Notebook on a three-helix minibinder against a peptidase C39-like domain

Target, a peptidase C39-like domain-containing protein from Actinomycetota: MLLDRPRGSQHPPLDWRRLAFTVQHQLQTNWCWCAVTVSVANFYGASLTQCTFANTFLSRTDCCTAAGGSGPCNQQARLGDALRTAGHLASVSPSQPSFATIQGEIDGGRPACVRIEWSGGGGHFVVVDGYLAQDQFVGVEDPWSGATDVRLSTLNSSYLGTGRVTHSYLTR
Starting binder, 70 residues: MDLREFLEKYFGKEERQKMWRLYQQMKDPKAKKTFERYYEEIAEAFFRGDYERAKKLLRGLRRFIRRYSQ

Folding the sequences together gives this model.
Amino acid sequence: MLLDRPRGSQHPPLDWRRLAFTVQHQLQTNWCWCAVTVSVANFYGASLTQCTFANTFLSRTDCCTAAGGSGPCNQQARLGDALRTAGHLASVSPSQPSFATIQGEIDGGRPACVRIEWSGGGGHFVVVDGYLAQDQFVGVEDPWSGATDVRLSTLNSSYLGTGRVTHSYLTR
Amino acid sequence: MDLREFLEKYFGKEERQKMWRLYQQMKDPKAKKTFERYYEEIAEAFFRGDYERAKKLLRGLRRFIRRYSQ
């Protein structure tokens, strides 16, 4: 007697799960926190610009110029504080996200963010807006360099050569 | 065409990334301010539609980075 084994689910190797998310290009050299926060807020239905959010976050009224941001407003900020101020922070973890965490967030319709620390110093923020389960790729929206697809292991430990993830931020 | 696309077209994608990474690692506060001033002026010219001025400033930023990197 031969036992028929049930066929397992078969997914195409390039079956991406992606949010309809686009990150704004940061309008000031230190505004990765601002561009990421505004892009997340607008994904959830807001209508923010970077300079209007910078005014709110920095308690200023002069951040909106023809360049889309004024020099005195070109400040660094913690992404967790910015996302909280905008009302879109679910949690901050001082750790790299697992692939299972990314899958759960993207399947739930939620972009996730990470902090990149460069080997030469300095930090950066990017958004994860998709995944491919085969080979554990993630879609990355970078407010400086644009969109790219990379293995999660590459994002976590060698993003753009020298970057590593130090924090993850879940959104709501 | 947004600002990032403009900068990549007239400066080069790889070079734009290298300059920004160098900026993030700069320790000299005067050099960092000079970079920031170039970027702000380029963005202002771009948003005004003065693309010839934006391109001229971009060449100036490139020259500044080359001197800084020596």

The structures and binding outcomes in these notes were all computed by a structure prediction model, not measured, so whether any of these designs binds is unknown.

The site on the target was built mostly from loops: His25 to Asn30, Ala67 to Gly71, and the stretch from Trp144 to Gly146, with strand residues Trp118 and His124 between them. It offered aromatic rings, small polar side chains and exposed backbone. In the starting binder, helix 1 placed Leu3 and Arg4 on His25. Helix 2 ran Arg16, Gln17, Trp20, Arg21, Tyr23 and Gln24 across Trp144, Trp118, Thr29 and Asn30. Helix 3 added Phe35, Tyr39, Glu40 and Phe47 over the stretch from Leu27 to Thr29 and Ala67. Each round below was compared with the best design so far, called the reference.

Round 1 made three edits to the starting binder: Arg16 to Met, Gln24 to Leu and Glu40 to Asn. Arg16 had hydrogen-bonded to His25 and to the backbone of Trp144, Gln24 to Trp118 and the backbone of Gly123, and Glu40 had packed against Gln28. The triple variant's engagement with the target was predicted to fade by a wide margin, and the reference stood. The model gave no trustworthy placement for the new side chains, so contacts could not explain the drop. One inference is that Met and Leu could not replace the polar bonds of Arg16 and Gln24.

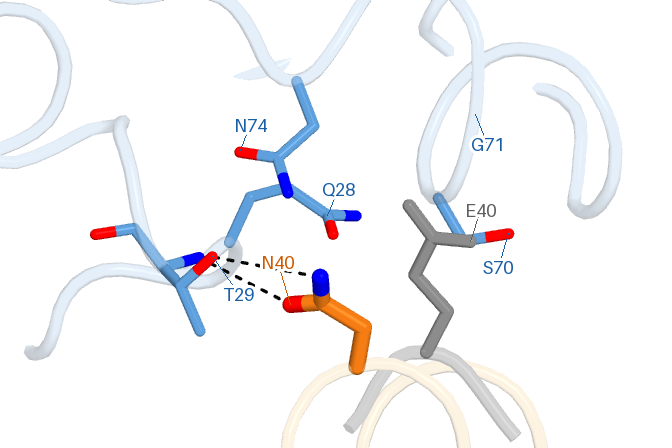
Close-up of Glu40 to Asn, old side chain gray and new one orange, with target residues Gln28, Thr29, Ser70, Gly71 and Asn74 in blue. Only one of the repeated predictions is pictured each time, with dashes for its possible hydrogen bonds; the text goes by what most predictions agree on, which may be fewer bonds.

Round 2 paired Trp20 to His with Ala43 to Val. Trp20 had packed on Trp118, His124 and Trp144 of the target, while Ala43 sat at the edge of the interface near Ala67. In this variant, the binder's predicted hold on the target was far stronger, and both edits were carried forward. His20 kept to His124 and Trp144. Elsewhere, Leu7 now packed on His25 and Lys13 bonded to the backbone of Ala147, though Arg16 lost its side-chain bonds. The smaller, more polar His may have suited this mixed surface better, but the two edits were not separated.

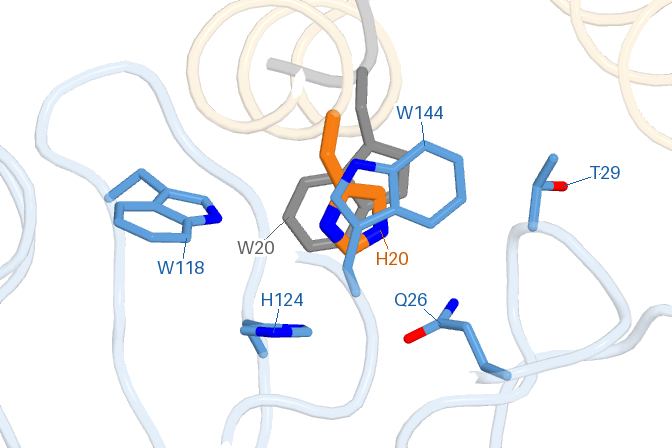
Close-up of Trp20 to His, with target residues Gln26, Thr29, Trp118, His124 and Trp144.

Round 3 tried Glu8 to Tyr and Tyr23 to Lys. Glu8 had only skimmed Ser145 and Gly146, whereas Tyr23 hydrogen-bonded to Thr29 and Asn30 and packed on both. With these edits on the binder, predicted affinity decreased plainly relative to the reference, which was kept. Tyr8 gained a bond to the backbone of Gly146. Lys23 reached the backbone of Thr29 and packed on Trp144, but no longer touched Asn30. Losing the aromatic ring at position 23 is a plausible cost, though the pair leaves it unproven.

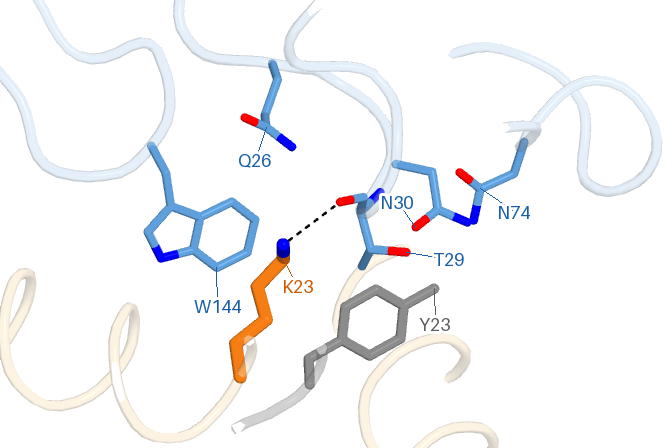
Close-up of Tyr23 to Lys, with target residues Gln26, Thr29, Asn30, Asn74 and Trp144.

Round 4 changed Leu7 to Ile, Glu8 to Met and Glu40 to Asp. Leu7 had packed on His25; Glu8 and Glu40 had made only slight contacts, the latter with Gln28 and the stretch from Gly69 to Gly71. So here's the deal with this variant: it was predicted to bind the target much worse, and nothing was carried forward. Ile7 still packed on His25, Met8 made no lasting contact, and Asp40 bonded to Gln28. Tyr23 lost its packing on Asn30 and Phe47 its packing on Ala67. The local contacts do not account for so large a drop.

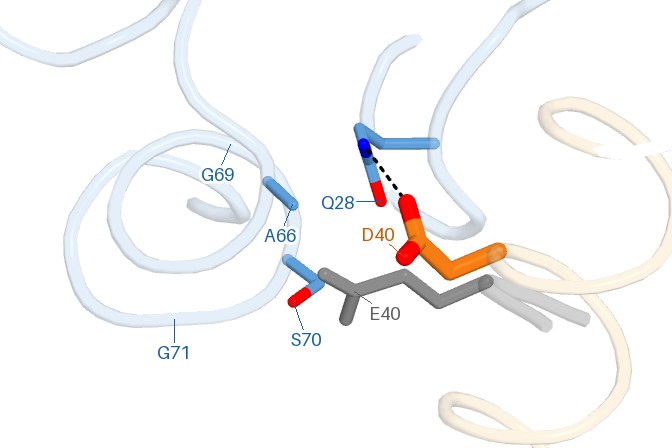
Close-up of Glu40 to Asp, with target residues Gln28, Ala66, Gly69, Ser70 and Gly71.

Round 5 combined Leu7 to Met with Tyr23 to Arg. Leu7 packed on His25, and Tyr23 held Thr29 and Asn30 by hydrogen bonds and packing. The predicted effect of the pair on binding was strongly detrimental, so the reference was unchanged. Met7 still covered His25. Arg23 bonded to the backbone of Thr29 but gave up Asn30, and Gln24 lost its bond to the backbone of Gly123. As with Lys, a long charged chain seems a poor stand-in for Tyr here, with the caveat that Met7 came along.

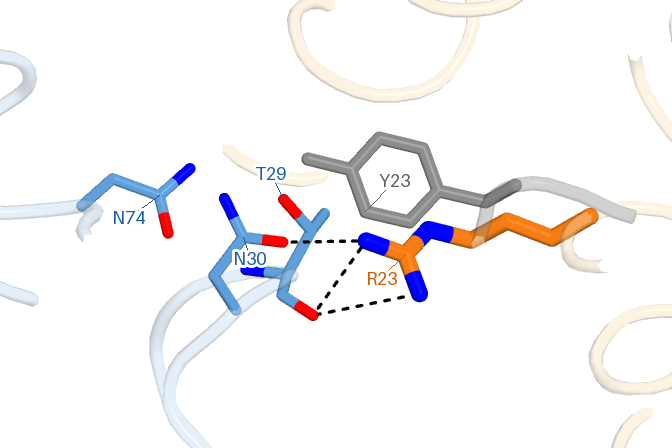
Close-up of Tyr23 to Arg, with target residues Thr29, Asn30 and Asn74.

Round 6 took Arg4 to Leu, Glu36 to His and Tyr39 to Met. Arg4 had packed on His25 and Glu36 on Thr29. Tyr39 had done more: it hydrogen-bonded to His25 and the backbone of Gln26, and packed on Leu27, Gln28, Thr29 and Trp144. Predicted effect on the binder's hold on the target: much looser. The edits were dropped. No reliable pose emerged for the new side chains, so the cause stays open; Met's inability to replace the hydrogen bonds of Tyr39 is one likely factor.

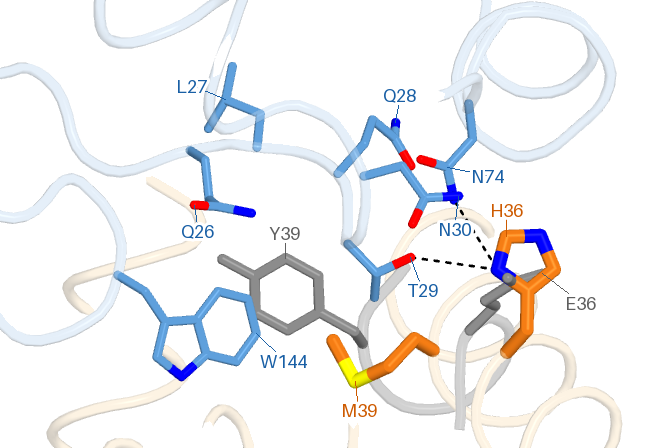
Close-up of Tyr39 to Met and Glu36 to His, with target residues Gln26, Leu27, Gln28, Thr29, Asn30, Asn74 and Trp144.

Round 7 set Arg21 to Glu and Glu40 to Phe. Arg21 had packed on Trp118 and bonded to the backbone of Leu160, while Glu40 grazed Gln28 and the Gly69 to Gly71 stretch. The variant's engagement with the target was predicted to fade, plainly though not drastically, and the reference stayed. Glu21 made only passing contact with Thr162. Phe40 packed on Ala66, Gly69 and Ser70, yet Phe47 let go of Ala67. The shorter, oppositely charged Glu21 may have cost the Trp118 contact, but neither edit was tested alone.

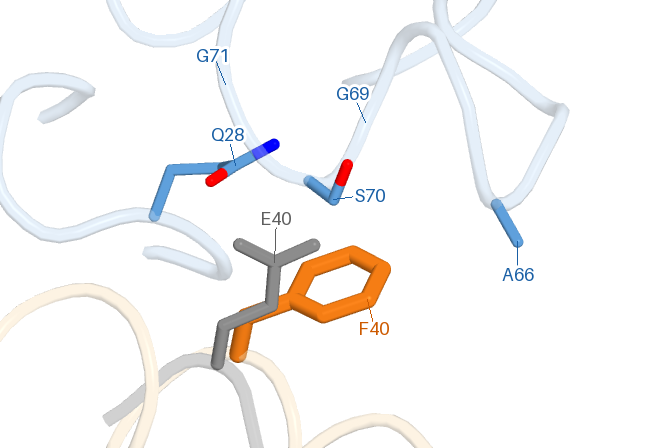
Close-up of Glu40 to Phe, with target residues Gln28, Ala66, Gly69, Ser70 and Gly71.

Round 8 brought Arg4 to Tyr, Leu7 to Gln and Tyr39 to Ile. Arg4 and Leu7 both packed on His25, and Tyr39 held its usual bonds to His25 and Gln26 along with its broad packing. In this variant, the binder's predicted hold on the target was far weaker, and the reference was retained. Tyr4 actually gained many contacts, from Gln24 to Gly146 of the target, and Gln7 bonded to His25. Ile39 kept only Thr29 and Trp144. A nonpolar Ile cannot make the bonds Tyr39 made, which may have outweighed the gains.

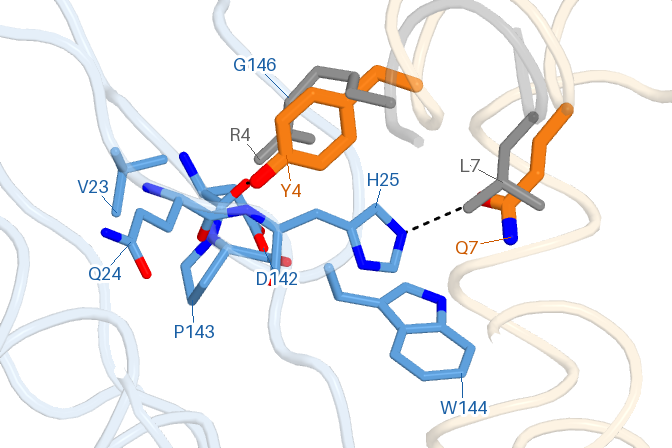
Close-up of Arg4 to Tyr and Leu7 to Gln, with target residues Val23, Gln24, His25, Asp142, Pro143, Trp144 and Gly146.

Round 9 revisited Arg16 to Met, this time with Lys27 to Arg. Arg16 now bonded through its own backbone to Trp144 and through its side chain to the backbone of Ser145; Lys27, in the loop after helix 2, had no lasting contact. With these edits, predicted affinity increased relative to the reference, and both were carried forward. Met16 kept the backbone bond and packed on Trp144, as did Met19, while Arg27 came near Gly120 and Gly121. A nonpolar side chain against the Trp144 ring is a reasonable explanation, with Arg27's share unknown.

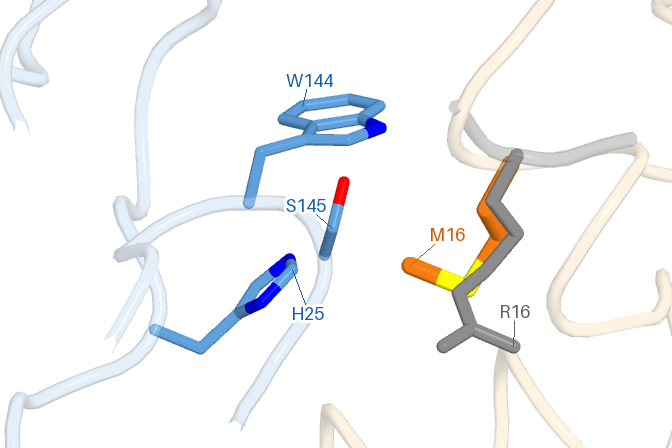
Close-up of Arg16 to Met, with target residues His25, Trp144 and Ser145.

Round 10 trimmed two side chains, Arg21 to Ala and Phe47 to Ala. Arg21 had packed on Trp118, and Phe47 on Leu27 and Ala67. So here's the deal with this double variant: it was predicted to bind the target much worse, and the reference held. Neither Ala made a lasting contact, though Glu40 picked up a bond to Ser70. Small Ala side chains leave little to pack with, but the pair cannot say which loss mattered more.

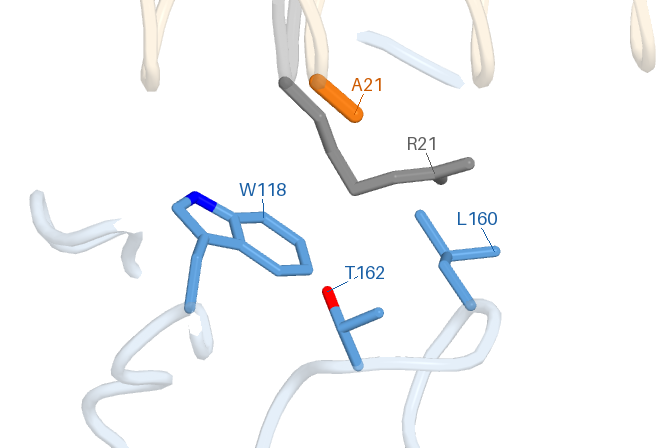
Close-up of Arg21 to Ala, with target residues Trp118, Leu160 and Thr162.

Round 11 changed His20 to Leu and Glu36 to Thr. His20 had bonded to the backbone of Thr29 and packed on Trp144; Glu36 had packed on Thr29. The predicted effect on binding was detrimental, and neither edit was kept. Leu20 packed on Trp118, His124 and Trp144 but lost the bond to Thr29, which a nonpolar side chain cannot make. Thr36 kept Thr29 and even bonded to it. That points toward position 20, without proving it.

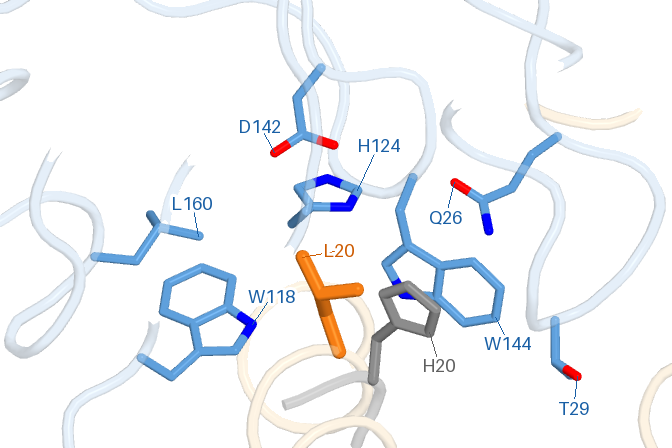
Close-up of His20 to Leu, with target residues Gln26, Thr29, Trp118, His124, Asp142, Trp144 and Leu160.

Round 12 made Glu8 to Pro and Tyr39 to Ala. Glu8 only grazed Ser145, while Tyr39 carried its bonds to His25 and Gln26 and its packing from Leu27 to Trp144. Predicted effect on the binder's hold on the target: looser. The reference stayed in place. Pro8 had no lasting contact, and Ala39 merely brushed Thr29. Ala lacks both the ring and the hydroxyl of Tyr, a likely cost, although a proline within helix 1 could also have contributed.

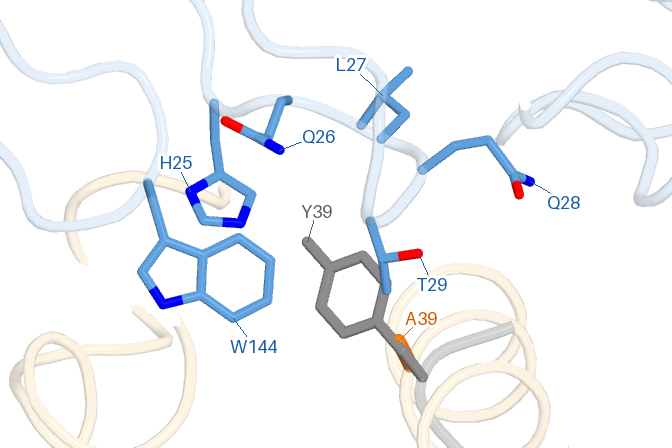
Close-up of Tyr39 to Ala, with target residues His25, Gln26, Leu27, Gln28, Thr29 and Trp144.

Round 13 took Glu40 to Gln and Phe47 to Leu. Glu40 had packed on Gln28, and Phe47 on Leu27 and Ala67. The variant's engagement with the target was predicted to fade, and the edits were set aside. Gln40 shifted to Ser70, and Leu47 lost lasting contact with the target. Leu is smaller than Phe and has no ring, which may explain the lost packing, but Gln40 shares the uncertainty.

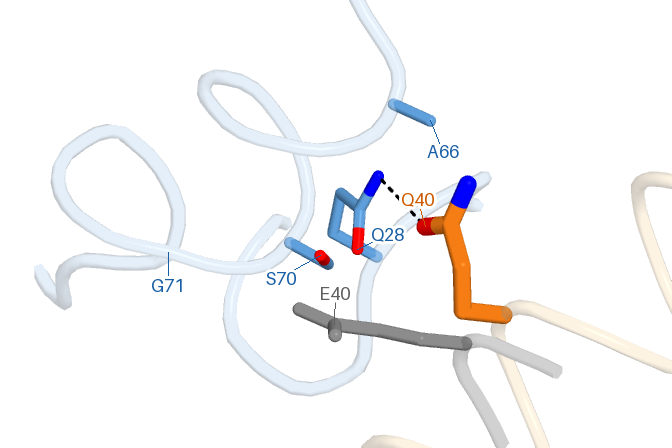
Close-up of Glu40 to Gln, with target residues Gln28, Ala66, Ser70 and Gly71.

Round 14 returned Arg27 to Lys and added Glu36 to Phe and Tyr39 to Leu. Arg27 skimmed Gly120 and Gly121, Glu36 packed on Thr29, and Tyr39 made its full set of bonds and packing. In this variant, the binder's predicted hold on the target was far weaker, so the reference did not change. The new side chains had no dependable pose to read. Leu, like the other nonpolar replacements, could not have kept Tyr39's hydrogen bonds, which is at most part of the story.

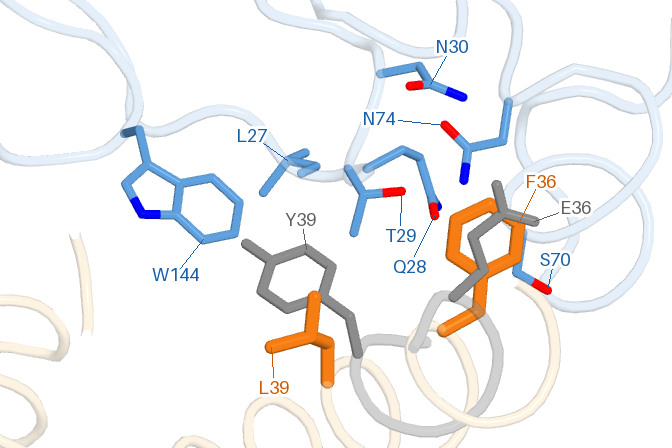
Close-up of Tyr39 to Leu and Glu36 to Phe, with target residues Leu27, Gln28, Thr29, Asn30, Ser70, Asn74 and Trp144.

Round 15 tested Arg4 to His and Met16 to Trp. Arg4 had packed on His25; Met16 had packed on Trp144 and bonded to it through its backbone. Predicted affinity matched the reference, which was left as it was. His4 bonded to His25 and packed on Ser145 and Gly146, and Trp16 added a side-chain bond to the backbone of Trp144. Against that, Lys13 lost Ala147 and Met19 lost Trp144. Gains and losses may have roughly cancelled.

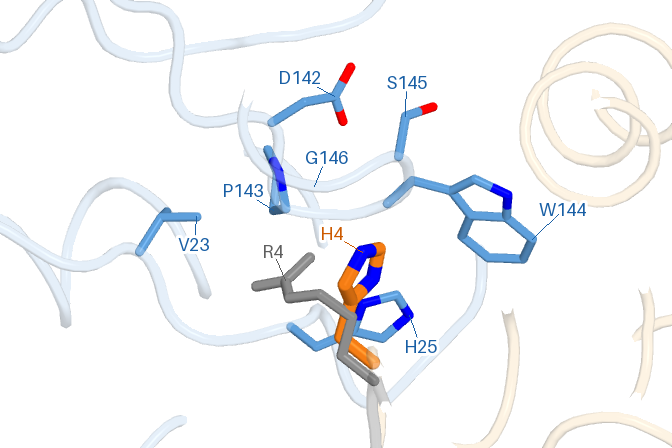
Close-up of Arg4 to His, with target residues Val23, His25, Asp142, Pro143, Trp144, Ser145 and Gly146.

Round 16 combined Phe11 to Leu, Arg21 to Ala and Ile65 to Val. Only Arg21 had a lasting contact with the target, packing on Trp118. So here's the deal with this variant: it was predicted to bind the target better, and all three edits were carried forward. Ala21 still packed on Trp118. Gln17 gained a bond to Ser145, His20 one to Gln26 and Gln24 one to His124. These added polar contacts fit the gain, but the contacts do not show which edit brought them about.

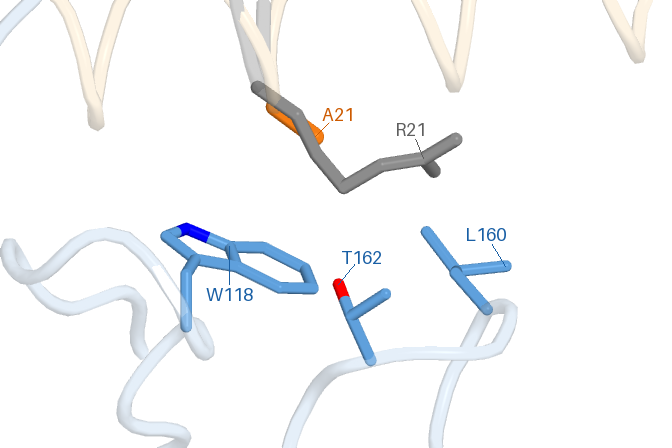
Close-up of Arg21 to Ala, with target residues Trp118, Leu160 and Thr162.

Round 17 set Leu3 to Met, His20 to Tyr and Tyr39 to Phe. Leu3 packed on His25, His20 bonded to Gln26 and the backbone of Thr29, and Tyr39 held His25 and Gln26 besides its packing. The predicted effect on binding was strongly detrimental, and the reference was kept. Tyr20 kept its bonds and packed more widely, and Phe39 kept all of Tyr39's packing but neither hydrogen bond. Since Phe differs from Tyr only by the hydroxyl, that group probably matters, though Met3's weaker hold on His25 and the change at 20 cloud the reading.

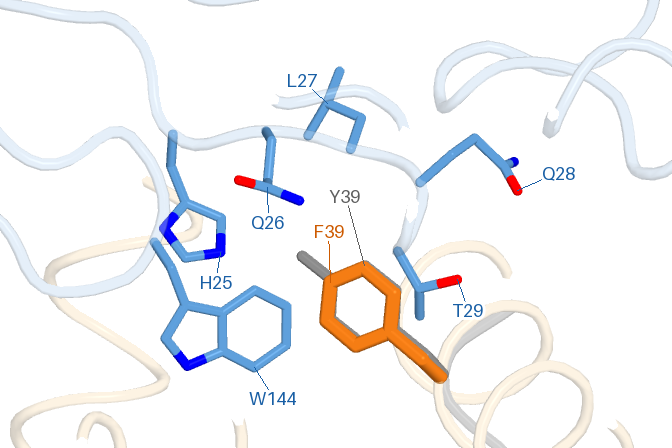
Close-up of Tyr39 to Phe, with target residues His25, Gln26, Leu27, Gln28, Thr29 and Trp144.

Round 18 paired Tyr39 to Glu with Val43 to Leu. Tyr39 had its full set of contacts, and Val43 lay lightly against Leu27 and Gly68. Predicted effect on the binder's hold on the target: much looser. Neither edit was carried forward. Glu39 packed on Thr29 and Trp144 but made no hydrogen bond, Leu43 still only grazed the target, and Leu7 came off His25. A charged, ringless side chain appears ill suited to position 39, with Leu43's part unresolved.

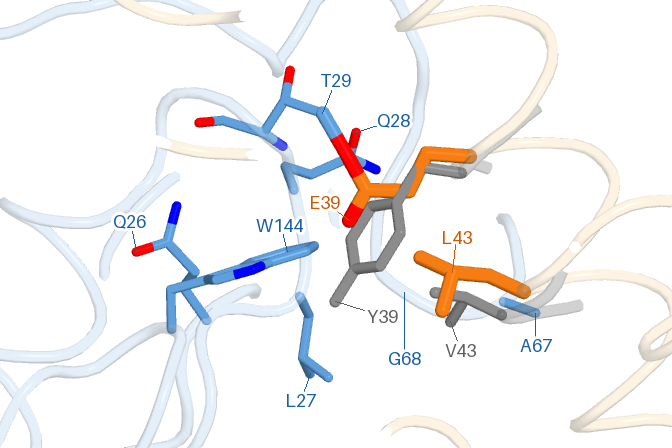
Close-up of Tyr39 to Glu and Val43 to Leu, with target residues Gln26, Leu27, Gln28, Thr29, Ala67, Gly68 and Trp144.

The best design overall was therefore the one from round 16. It carried Phe11 to Leu, Arg16 to Met, Trp20 to His, Arg21 to Ala, Lys27 to Arg, Ala43 to Val and Ile65 to Val, and was predicted, with a confident interface, to bind far better than the start.

Best design: MDLREFLEKYLGKEEMQKMHALYQQMRDPKAKKTFERYYEEIVEAFFRGDYERAKKLLRGLRRFVRRYSQ

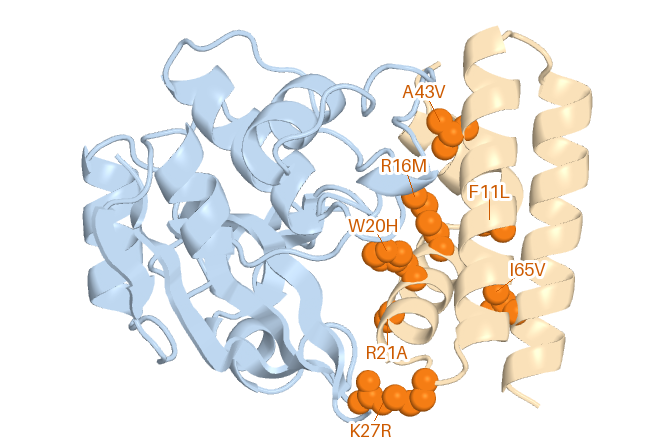
The whole final complex, target pale blue and binder pale orange, with side chains that differ from the start shown as orange spheres.

What the predictions favor for this target is a binder that mixes aromatic packing with well-placed hydrogen bonds. Position 39 is the clearest case: Tyr bonds to His25 and the backbone of Gln26 while packing from Leu27 to Trp144, and Met, Ile, Ala, Leu, Phe and Glu all appeared in variants that lost ground, always with other edits. Tyr is also favored at 23, against Thr29 and Asn30, where Lys and Arg both came with losses. Position 47 seems to want the bulk of Phe against Leu27 and Ala67, since Ala and Leu lost that contact.

At position 20, a polar His that can reach Gln26 and Thr29 is favored; Leu and Tyr each came with a decline. Position 16 suits a nonpolar or aromatic side chain on Trp144, though Met also sat in the losing mix of round 1. Position 21 can be as small as Ala, in the right company, while Glu is best avoided. Near His25, Leu at 3 and 7 is the safer choice, and Arg at 4 could give way to His without a predicted loss. Glu40 is best left alone, as every replacement came with a decline, though none was tested by itself. More contacts did not guarantee a better prediction, so new packing is best weighed against the hydrogen bonds it displaces.